Student: The target is bacterial L-rhamnose mutarotase: MQRVAQIIRLKPEVIQEYKRIHAAVWPGVLEQIHGSGIRNYSIFLREPENLLFAYFEYHGDDLAADMARMADDPTTQEWWKVTDPMQSPLETIAEGEWWAGAEEVFHTD
The starting nanobody is: QLQLVESGGGLVQAGGSMRLSCAASRNIENWFMGWHRQAPGKQRELVAKIVREVPYYADSVKGRFTISRDNTKNTVYLQMNSLKVEDTAVYYCAARKRSVTEFYWGQGTQVTVSS

Folding the sequences together gives this model.
């Protein structure tokens, strides 16, 4: 199991819409997330900085392969067409990132 | 698989302009696209990348180069203005899927800037 943390900025004008659509995420998107080995997936919003923090636990065998499969899923692609315009990647994203990855520096059970 | 073919390179005088094109073998809407370059004896370096509609540039080319994409033509462009001799390199189109570390590379196109 691998713990993943990610950060992206949310545009202030879409905050209420972002919250609304995440209260009823499309079933096909949820199914792809679960089928990719992702569990305990939470997204937190910090205002007024308008930062989104995502956390999930990966329970699959090959994270790279599962992320590639998710990126090819048509329903997930349509979902990202909705959410990507709401978000602003950090200036410091690495190659291939939309959400910026974060290093785990502490963990306890 | 994804194949990338660059075109538009050649010889240009310093201060001139040139546009590179990268044709992709399939739809690139959900791909992260970029341009890298390699001068003789140097390591390949990032020139520009475009993540969705958000461009990012190396400091050495900011204000002179513009990356853009046309998803209906599966094509990425690099507009290079105010070219300098130090811009001489082989320019490579690069692609990767979101959250995937591996790049797909084109064959490269030579850009030579003469003083």
């Amino acid at each position: 199991m691998q713990r993943v943390a990610q950060i992206i900025r949310l545009k202030p004008e879409v905050i209420q819409e972002y919250k609304r659509i995440h209260a009823a995420v499309w079933p096909g998107v949820l199914e792809q997330i679960h089928g990719s080995g992702i569990r305990n997936y939470s997204i937190f919003l910090r205002e007024p900085e308008n930062l989104l923090f995502a956390y999930f636990e990966y329970h699959g065998d090959d994270l790279a392969a599962d992320m590639a499969r998710m990126a090819d899923d048509p329903t997930t692609q349509e979902w990202w067409k909705v959410t990507d315009p709401m978000q602003s990647p950090l200036e410091t994203i690495a190659e291939g990132e939309w959400w910026a990855g974060a290093e785990e520096v502490f963990h306890t059970d | 698989q994804l194949q990338l073919v660059e075109s538009g390179g050649g010889l240009v005088q310093a201060g001139g302009s040139m546009r590179l094109s990268c044709a992709a073998s399939r739809n690139i809407e959900n791909w992260f696209m970029g341009w890298h370059r390699q001068a003789p004896g140097k390591q390949r370096e990032l020139v520009a990348k475009i993540v969705r509609e958000v461009p990012y540039y190396a400091d050495s080319v900011k204000g002179r180069f513009t990356i853009s994409r046309d998803n209906t033509k599966n094509t990425v462009y690099l507009q290079m203005n105010s070219l300098k001799v130090e811009d001489t390199a082989v320019y490579y189109c690069a692609a990767r899927k979101r959250s995937v570390t591996e790049f797909y590379w084109g064959q490269g196109t030579q850009v030579t800037v003469s003083s």

Tutor: All the structures and binding outcomes here are computed predictions, and none has been measured.

Student: Numbering each chain sequentially, if the binder carries Lys49→Ile + Arg52→Thr + Phe103→Lys, does binding get stronger?

Tutor: No, it is predicted to weaken, so the start remains the current lead. Positions 49 and 52 sit in CDR2 and 103 in CDR3. Neither design is placed reliably on the target, so contacts cannot explain the loss.

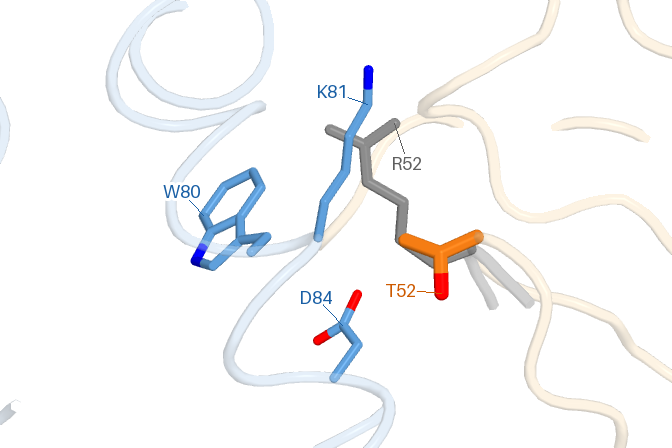
Arg52→Thr, with the old binder laid onto the new pose, shows the old side chain in gray, the new in orange and target Trp80, Lys81 and Asp84 in blue. Here and below, any dashes link polar atoms that lie close in one sampled model; the description keeps to bonds found in a majority of the models.

Student: Is Phe32→Leu likely to make the binder stickier?

Tutor: No, it is expected to be less sticky. CDR1 trades an aromatic ring for a smaller, branched side chain, but there is no dependable pose to interpret.

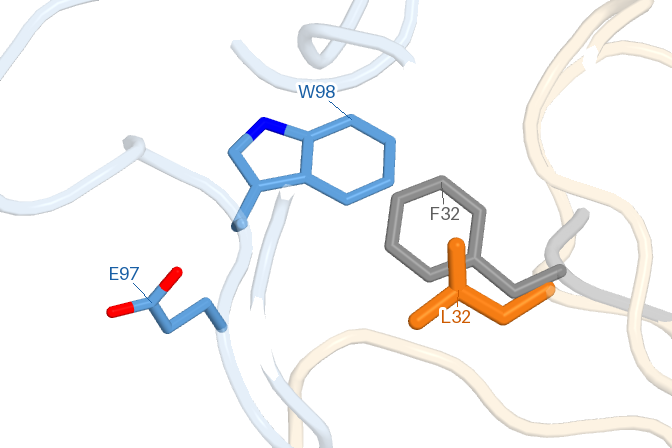
Phe32→Leu is shown by target Glu97 and Trp98, with the old binder laid onto the new pose.

Student: Could Val100→Ala cost the binder some grip?

Tutor: Yes, the modelled grip loosens. Alanine offers less nonpolar surface in CDR3, though the binder's placement is too uncertain to name a lost contact.

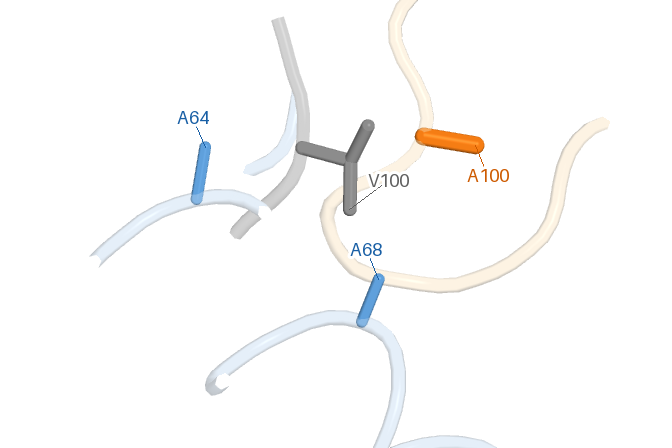
Val100→Ala is shown with target Ala64 and Ala68.

Student: Would Phe32→Tyr strengthen binding?

Tutor: No, predicted binding weakens. The ring stays and gains a hydroxyl, but with the pose unsettled, the cause is unclear.

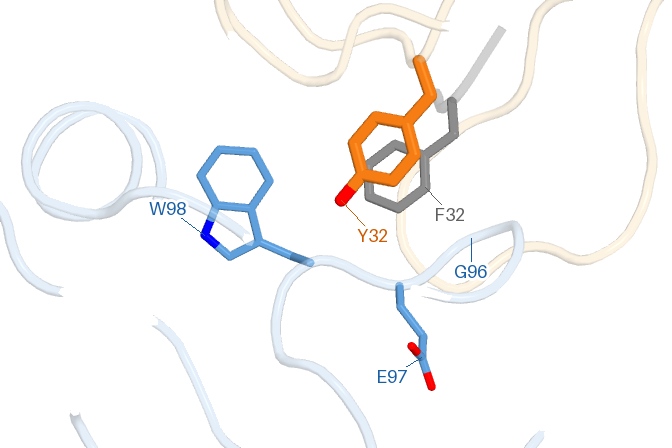
Phe32→Tyr is shown with target Gly96, Glu97 and Trp98.

Student: Might Phe32→His make it stickier?

Tutor: No, this smaller, more polar ring is predicted to be less sticky. Again there are no trustworthy contacts to compare, and the start is still the current lead.

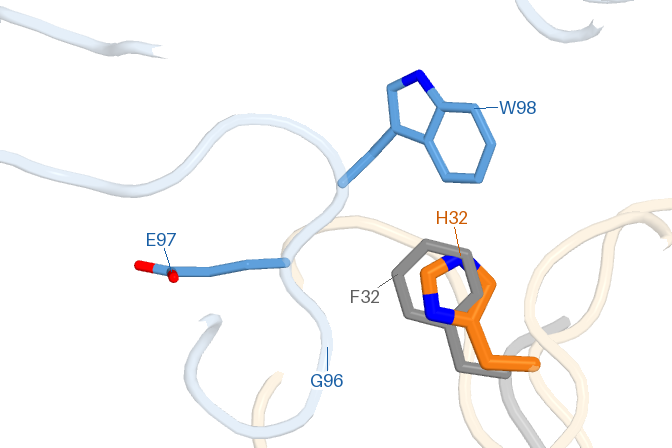
Phe32→His is shown with target Gly96, Glu97 and Trp98.

Student: Could Ser99→Phe loosen the grip?

Tutor: No, the computed grip tightens, and this becomes the current lead. The binder now has a credible pose, with Phe99 in CDR3 resting against target Met67 and Trp80 and making a backbone-to-backbone hydrogen bond with target Gly96. The ring probably covers that nonpolar patch as a small, polar serine cannot.

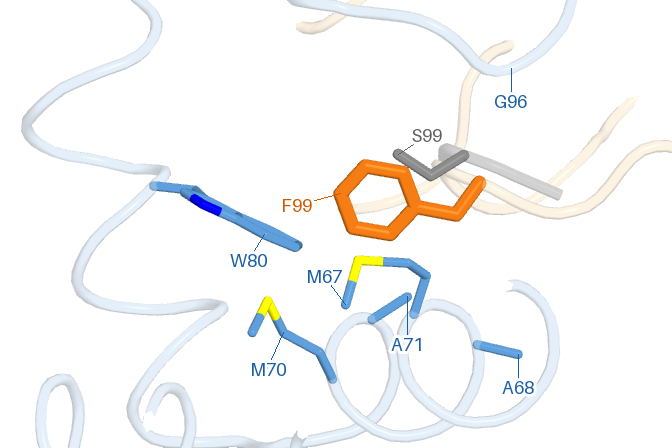
Ser99→Phe is shown with target Met67, Met70, Trp80 and Gly96.

Student: If that design also carries Lys97→Phe, does it bind more strongly?

Tutor: No, it is predicted to bind far more weakly. Lys97 in CDR3 forms a salt bridge with target Asp72. Phenylalanine cannot, and the pose becomes uncertain, suggesting that the charge helps position the loop. Lys97 stays.

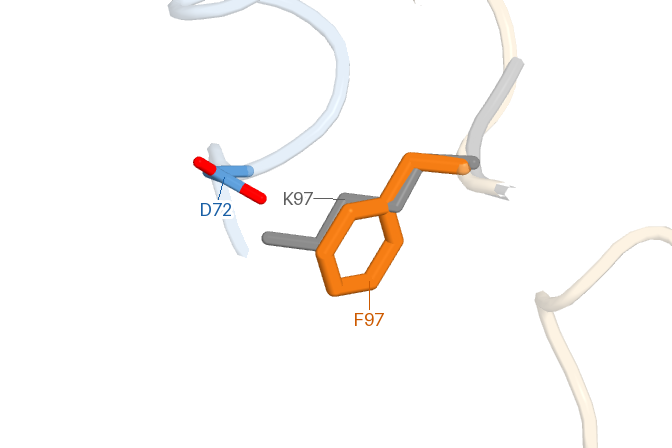
Lys97→Phe, laid onto the earlier pose, is shown with target Asp72.

Student: Is Phe32→Thr + Lys97→His + Phe103→Lys likely to be stickier?

Tutor: No, it is modelled as far less sticky and is set aside. In the current lead, Phe32 lies against target Gly96 and Glu97, Lys97 pairs with target Asp72, and Phe103 touches target Glu95. The variant has no reliable placement, and no single substitution can be blamed.

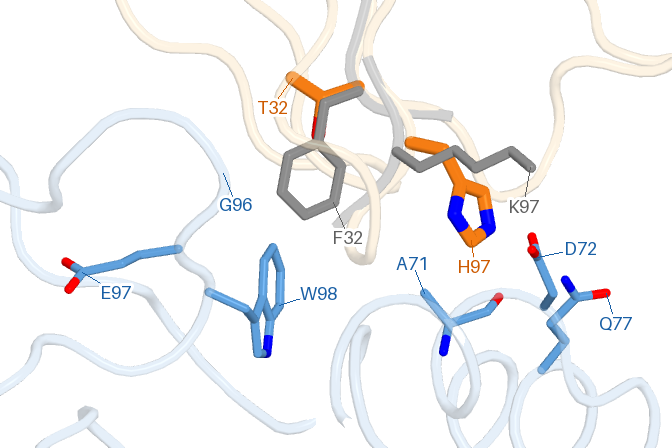
Lys97→His and Phe32→Thr, laid onto the earlier pose, are shown with target Asp72, Gly96, Glu97 and Trp98.

Student: Could Arg98→Val cost some grip?

Tutor: Yes, the predicted grip loosens greatly, so Arg98 stays. This CDR3 arginine lies against target Trp80 and Trp98 while forming a salt bridge with target Asp84. Valine has neither the reach nor the charge, which may be why no clear pose survives.

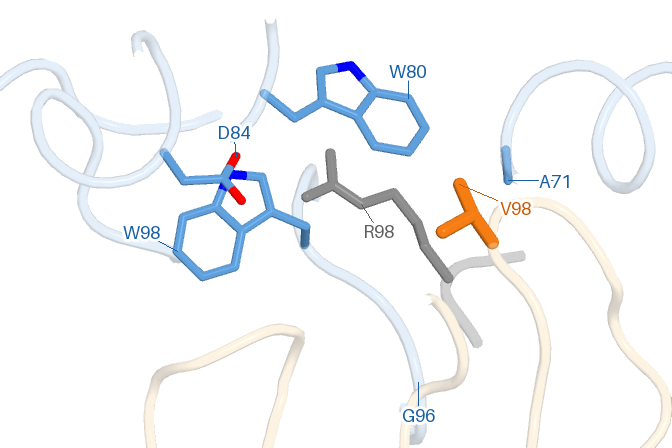
Arg98→Val is shown with target Trp80, Asp84 and Trp98.

Student: Would binding get stronger with Arg96→Val?

Tutor: Yes, it is predicted to strengthen, giving a new current lead. Arg96 in CDR3 touches target Glu95 and Gly96, with a salt bridge to that glutamate and a hydrogen bond to its backbone. Valine keeps only the glycine contact, but binder Tyr56 now reaches target Ile93, and binder Phe99 reaches target Met70. Perhaps a compact side chain lets the surfaces fit better, outweighing the lost bonds.

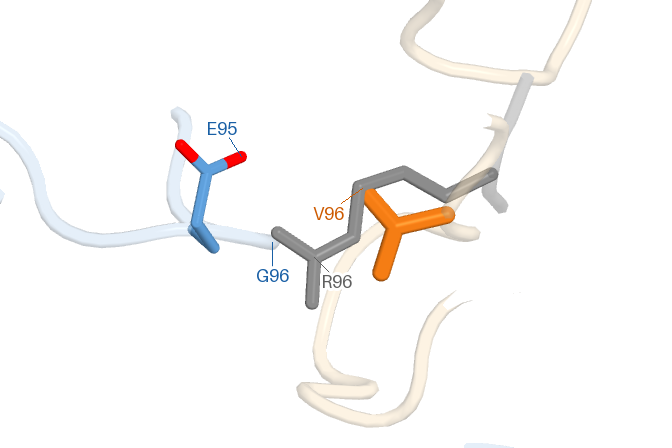
Arg96→Val is shown with target Glu95 and Gly96.

Student: Is Asn30→Phe likely to add stickiness?

Tutor: Yes, this design is expected to be stickier and becomes the current lead. Asn30 in CDR1 touches and hydrogen-bonds to target Gln77, whereas phenylalanine spreads across Gln77, Trp80 and Lys81 on the target's helix. Binder Phe32 also gains contact with target Glu97, and binder Lys97 with target Ala71. The broader packing seems to outweigh losing both the hydrogen bond and binder Glu29's salt bridge to target Lys81.

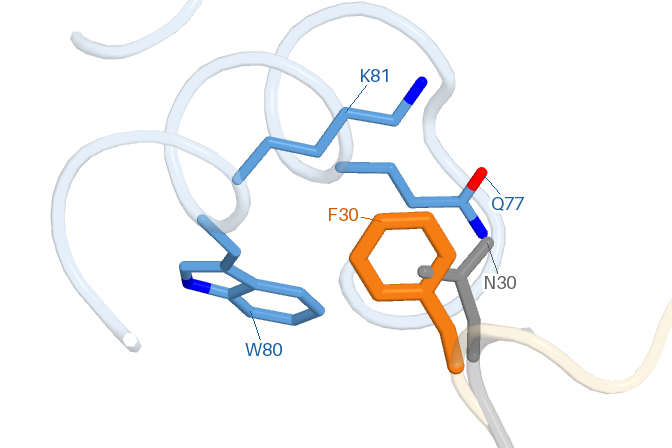
Asn30→Phe is shown with target Gln77, Trp80 and Lys81.

Student: Could Phe103→Leu weaken the grip?

Tutor: No, the modelled grip stays about as before, and Phe103 is retained. Either side chain rests on target Glu95, so the ring appears dispensable. Binder Lys49 loses its salt bridge to that glutamate but hydrogen-bonds to the target backbone at Ile93, as binder Tyr56 now does at target Leu90.

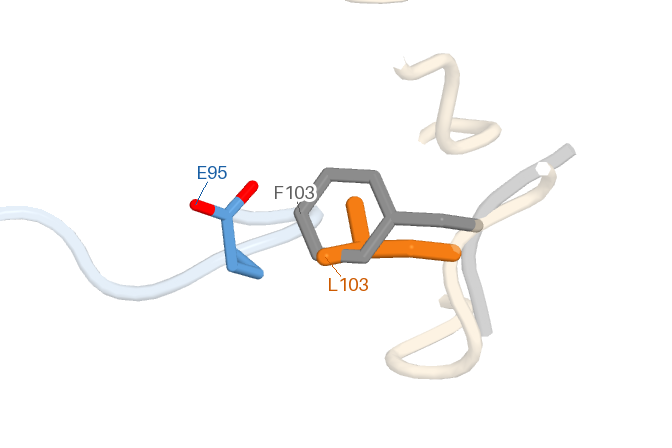
Phe103→Leu is shown with target Glu95.

Student: If the binder carries Phe30→Trp, is binding stronger?

Tutor: No, predicted binding is about the same, so Phe30 stays. Tryptophan covers the same helical residues and adds a hydrogen bond to target Gln77, while binder Lys49 gains one to the backbone of target Ile93. The packing that both rings share is probably what matters.

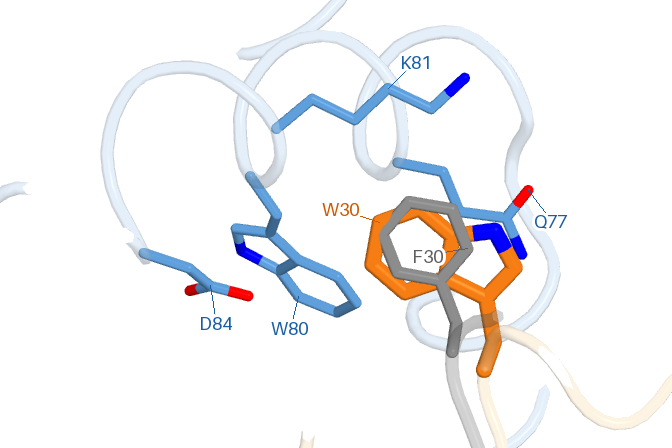
Phe30→Trp is shown with target Gln77, Trp80, Lys81 and Asp84.

Student: Is Phe99→Ser likely to make the current lead stickier?

Tutor: No, it is predicted to be less sticky, so Phe99 remains. Serine keeps the backbone hydrogen bond to target Gly96 and still touches target Met67, but loses the target's Met70 and Trp80. That points to the ring's packing as its advantage.

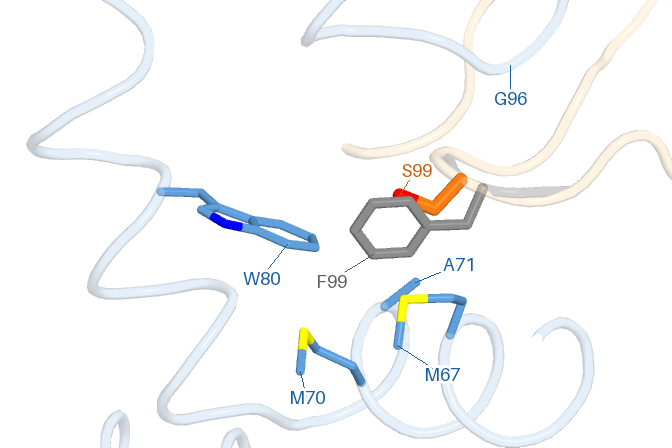
Phe99→Ser is shown with target Met67, Met70, Trp80 and Gly96.

Student: Could Phe32→Gln cost any grip?

Tutor: No, the computed grip is about unchanged, and the current lead stands. Ring packing on target Gly96 and Glu97 gives way to contact with target Glu95, plus hydrogen bonds to it and to the target's Gly96 backbone. Binder Arg26 pairs with target Asp72 and binder Lys97 meets target Ala68, while binder Phe99 loses target Met70. These changes apparently balance out.

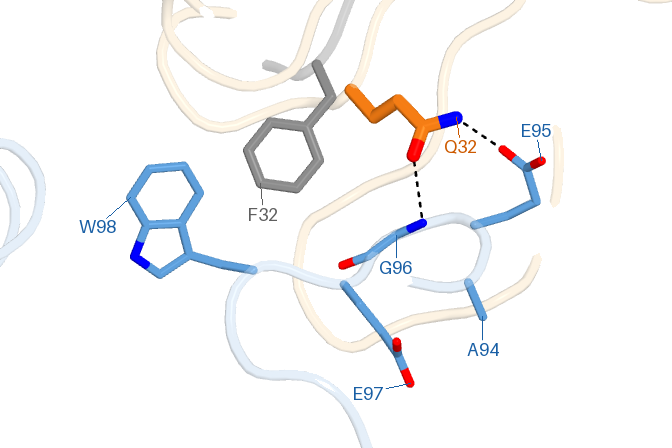
Phe32→Gln is shown with target Glu95, Gly96 and Glu97.

Student: Would Val51→Pro + Tyr56→Ile + Val96→Thr strengthen binding?

Tutor: Yes, predicted binding is stronger, making this the current lead. In CDR2, Pro51 keeps valine's contact with target Trp98 but not target Ile93, and Ile56 covers target Glu91 and Ile93 as tyrosine does. Thr96 only grazes target Gly96.

Elsewhere, binder Lys49 hydrogen-bonds to the target's Ile93 backbone, binder Val54 meets target Pro89, and framework Lys62 pairs with target Glu91, while binder Lys97 loses target Ala71. CDR2 may sit better along the target's loop, but the credit cannot be divided among the substitutions.

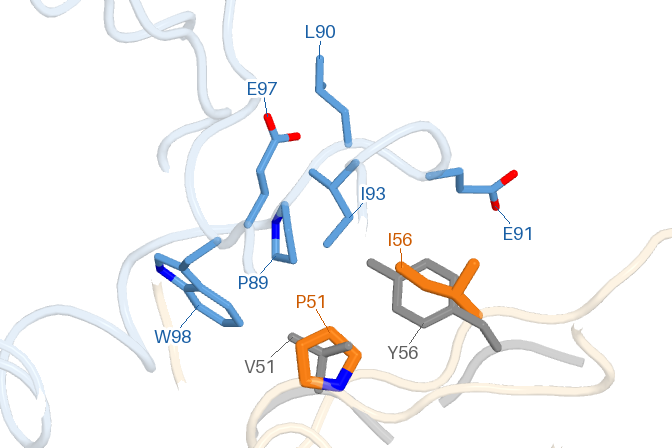
Tyr56→Ile and Val51→Pro are shown with target Pro89, Glu91, Ile93 and Trp98.

Student: Is Glu29→Arg likely to make it stickier?

Tutor: No, it is expected to be far less sticky, so Glu29 stays. This CDR1 glutamate only brushes target Lys81, whereas arginine presses against it. Repulsion between the two positive charges is a plausible cause.

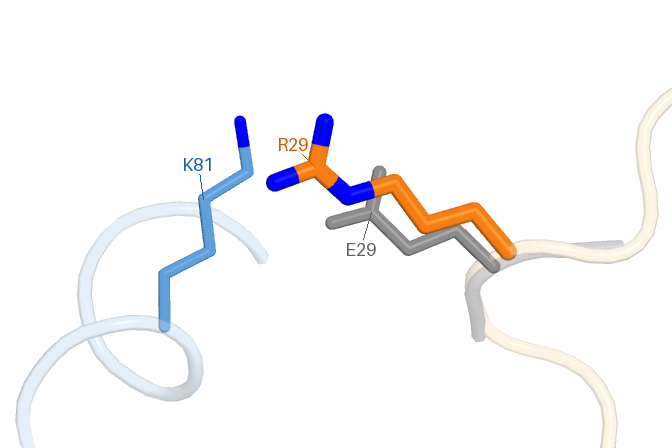
Glu29→Arg is shown with target Lys81.

Student: Which design ranks best overall?

Tutor: The one carrying Asn30→Phe + Val51→Pro + Tyr56→Ile + Arg96→Thr + Ser99→Phe. It has a confidently modelled interface and is predicted to bind far better than the start.
Its sequence is: QLQLVESGGGLVQAGGSMRLSCAASRNIEFWFMGWHRQAPGKQRELVAKIPREVPIYADSVKGRFTISRDNTKNTVYLQMNSLKVEDTAVYYCAATKRFVTEFYWGQGTQVTVSS

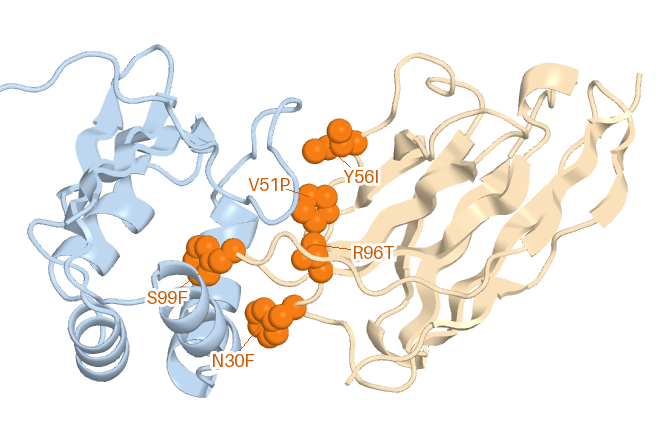
The whole final complex shows the target in pale blue and the binder in pale orange, with side chains that differ from the start as orange spheres.

Student: What does this target want from a binder?

Tutor: The predictions favor aromatic rings against its helices: phenylalanine at binder position 99 for target Met67, Met70 and Trp80, and phenylalanine or tryptophan at 30 for target Gln77, Trp80 and Lys81. They also favor positive charges in CDR3, with Lys97 facing target Asp72 and Arg98 facing target Asp84, which binder Arg52 also pairs with.

Along the target's loop, they favor a compact residue at binder position 96, with Pro51, Ile56 and Thr96 supported only as a set. Position 103 accepts leucine. Position 32 tolerates glutamine in a well-placed binder, although leucine, tyrosine and histidine all rank below phenylalanine in the starting design.

The predictions argue against shrinking binder Phe99 or Val100, removing the charge at binder position 97 or 98, or putting a positive side chain at 29 beside target Lys81.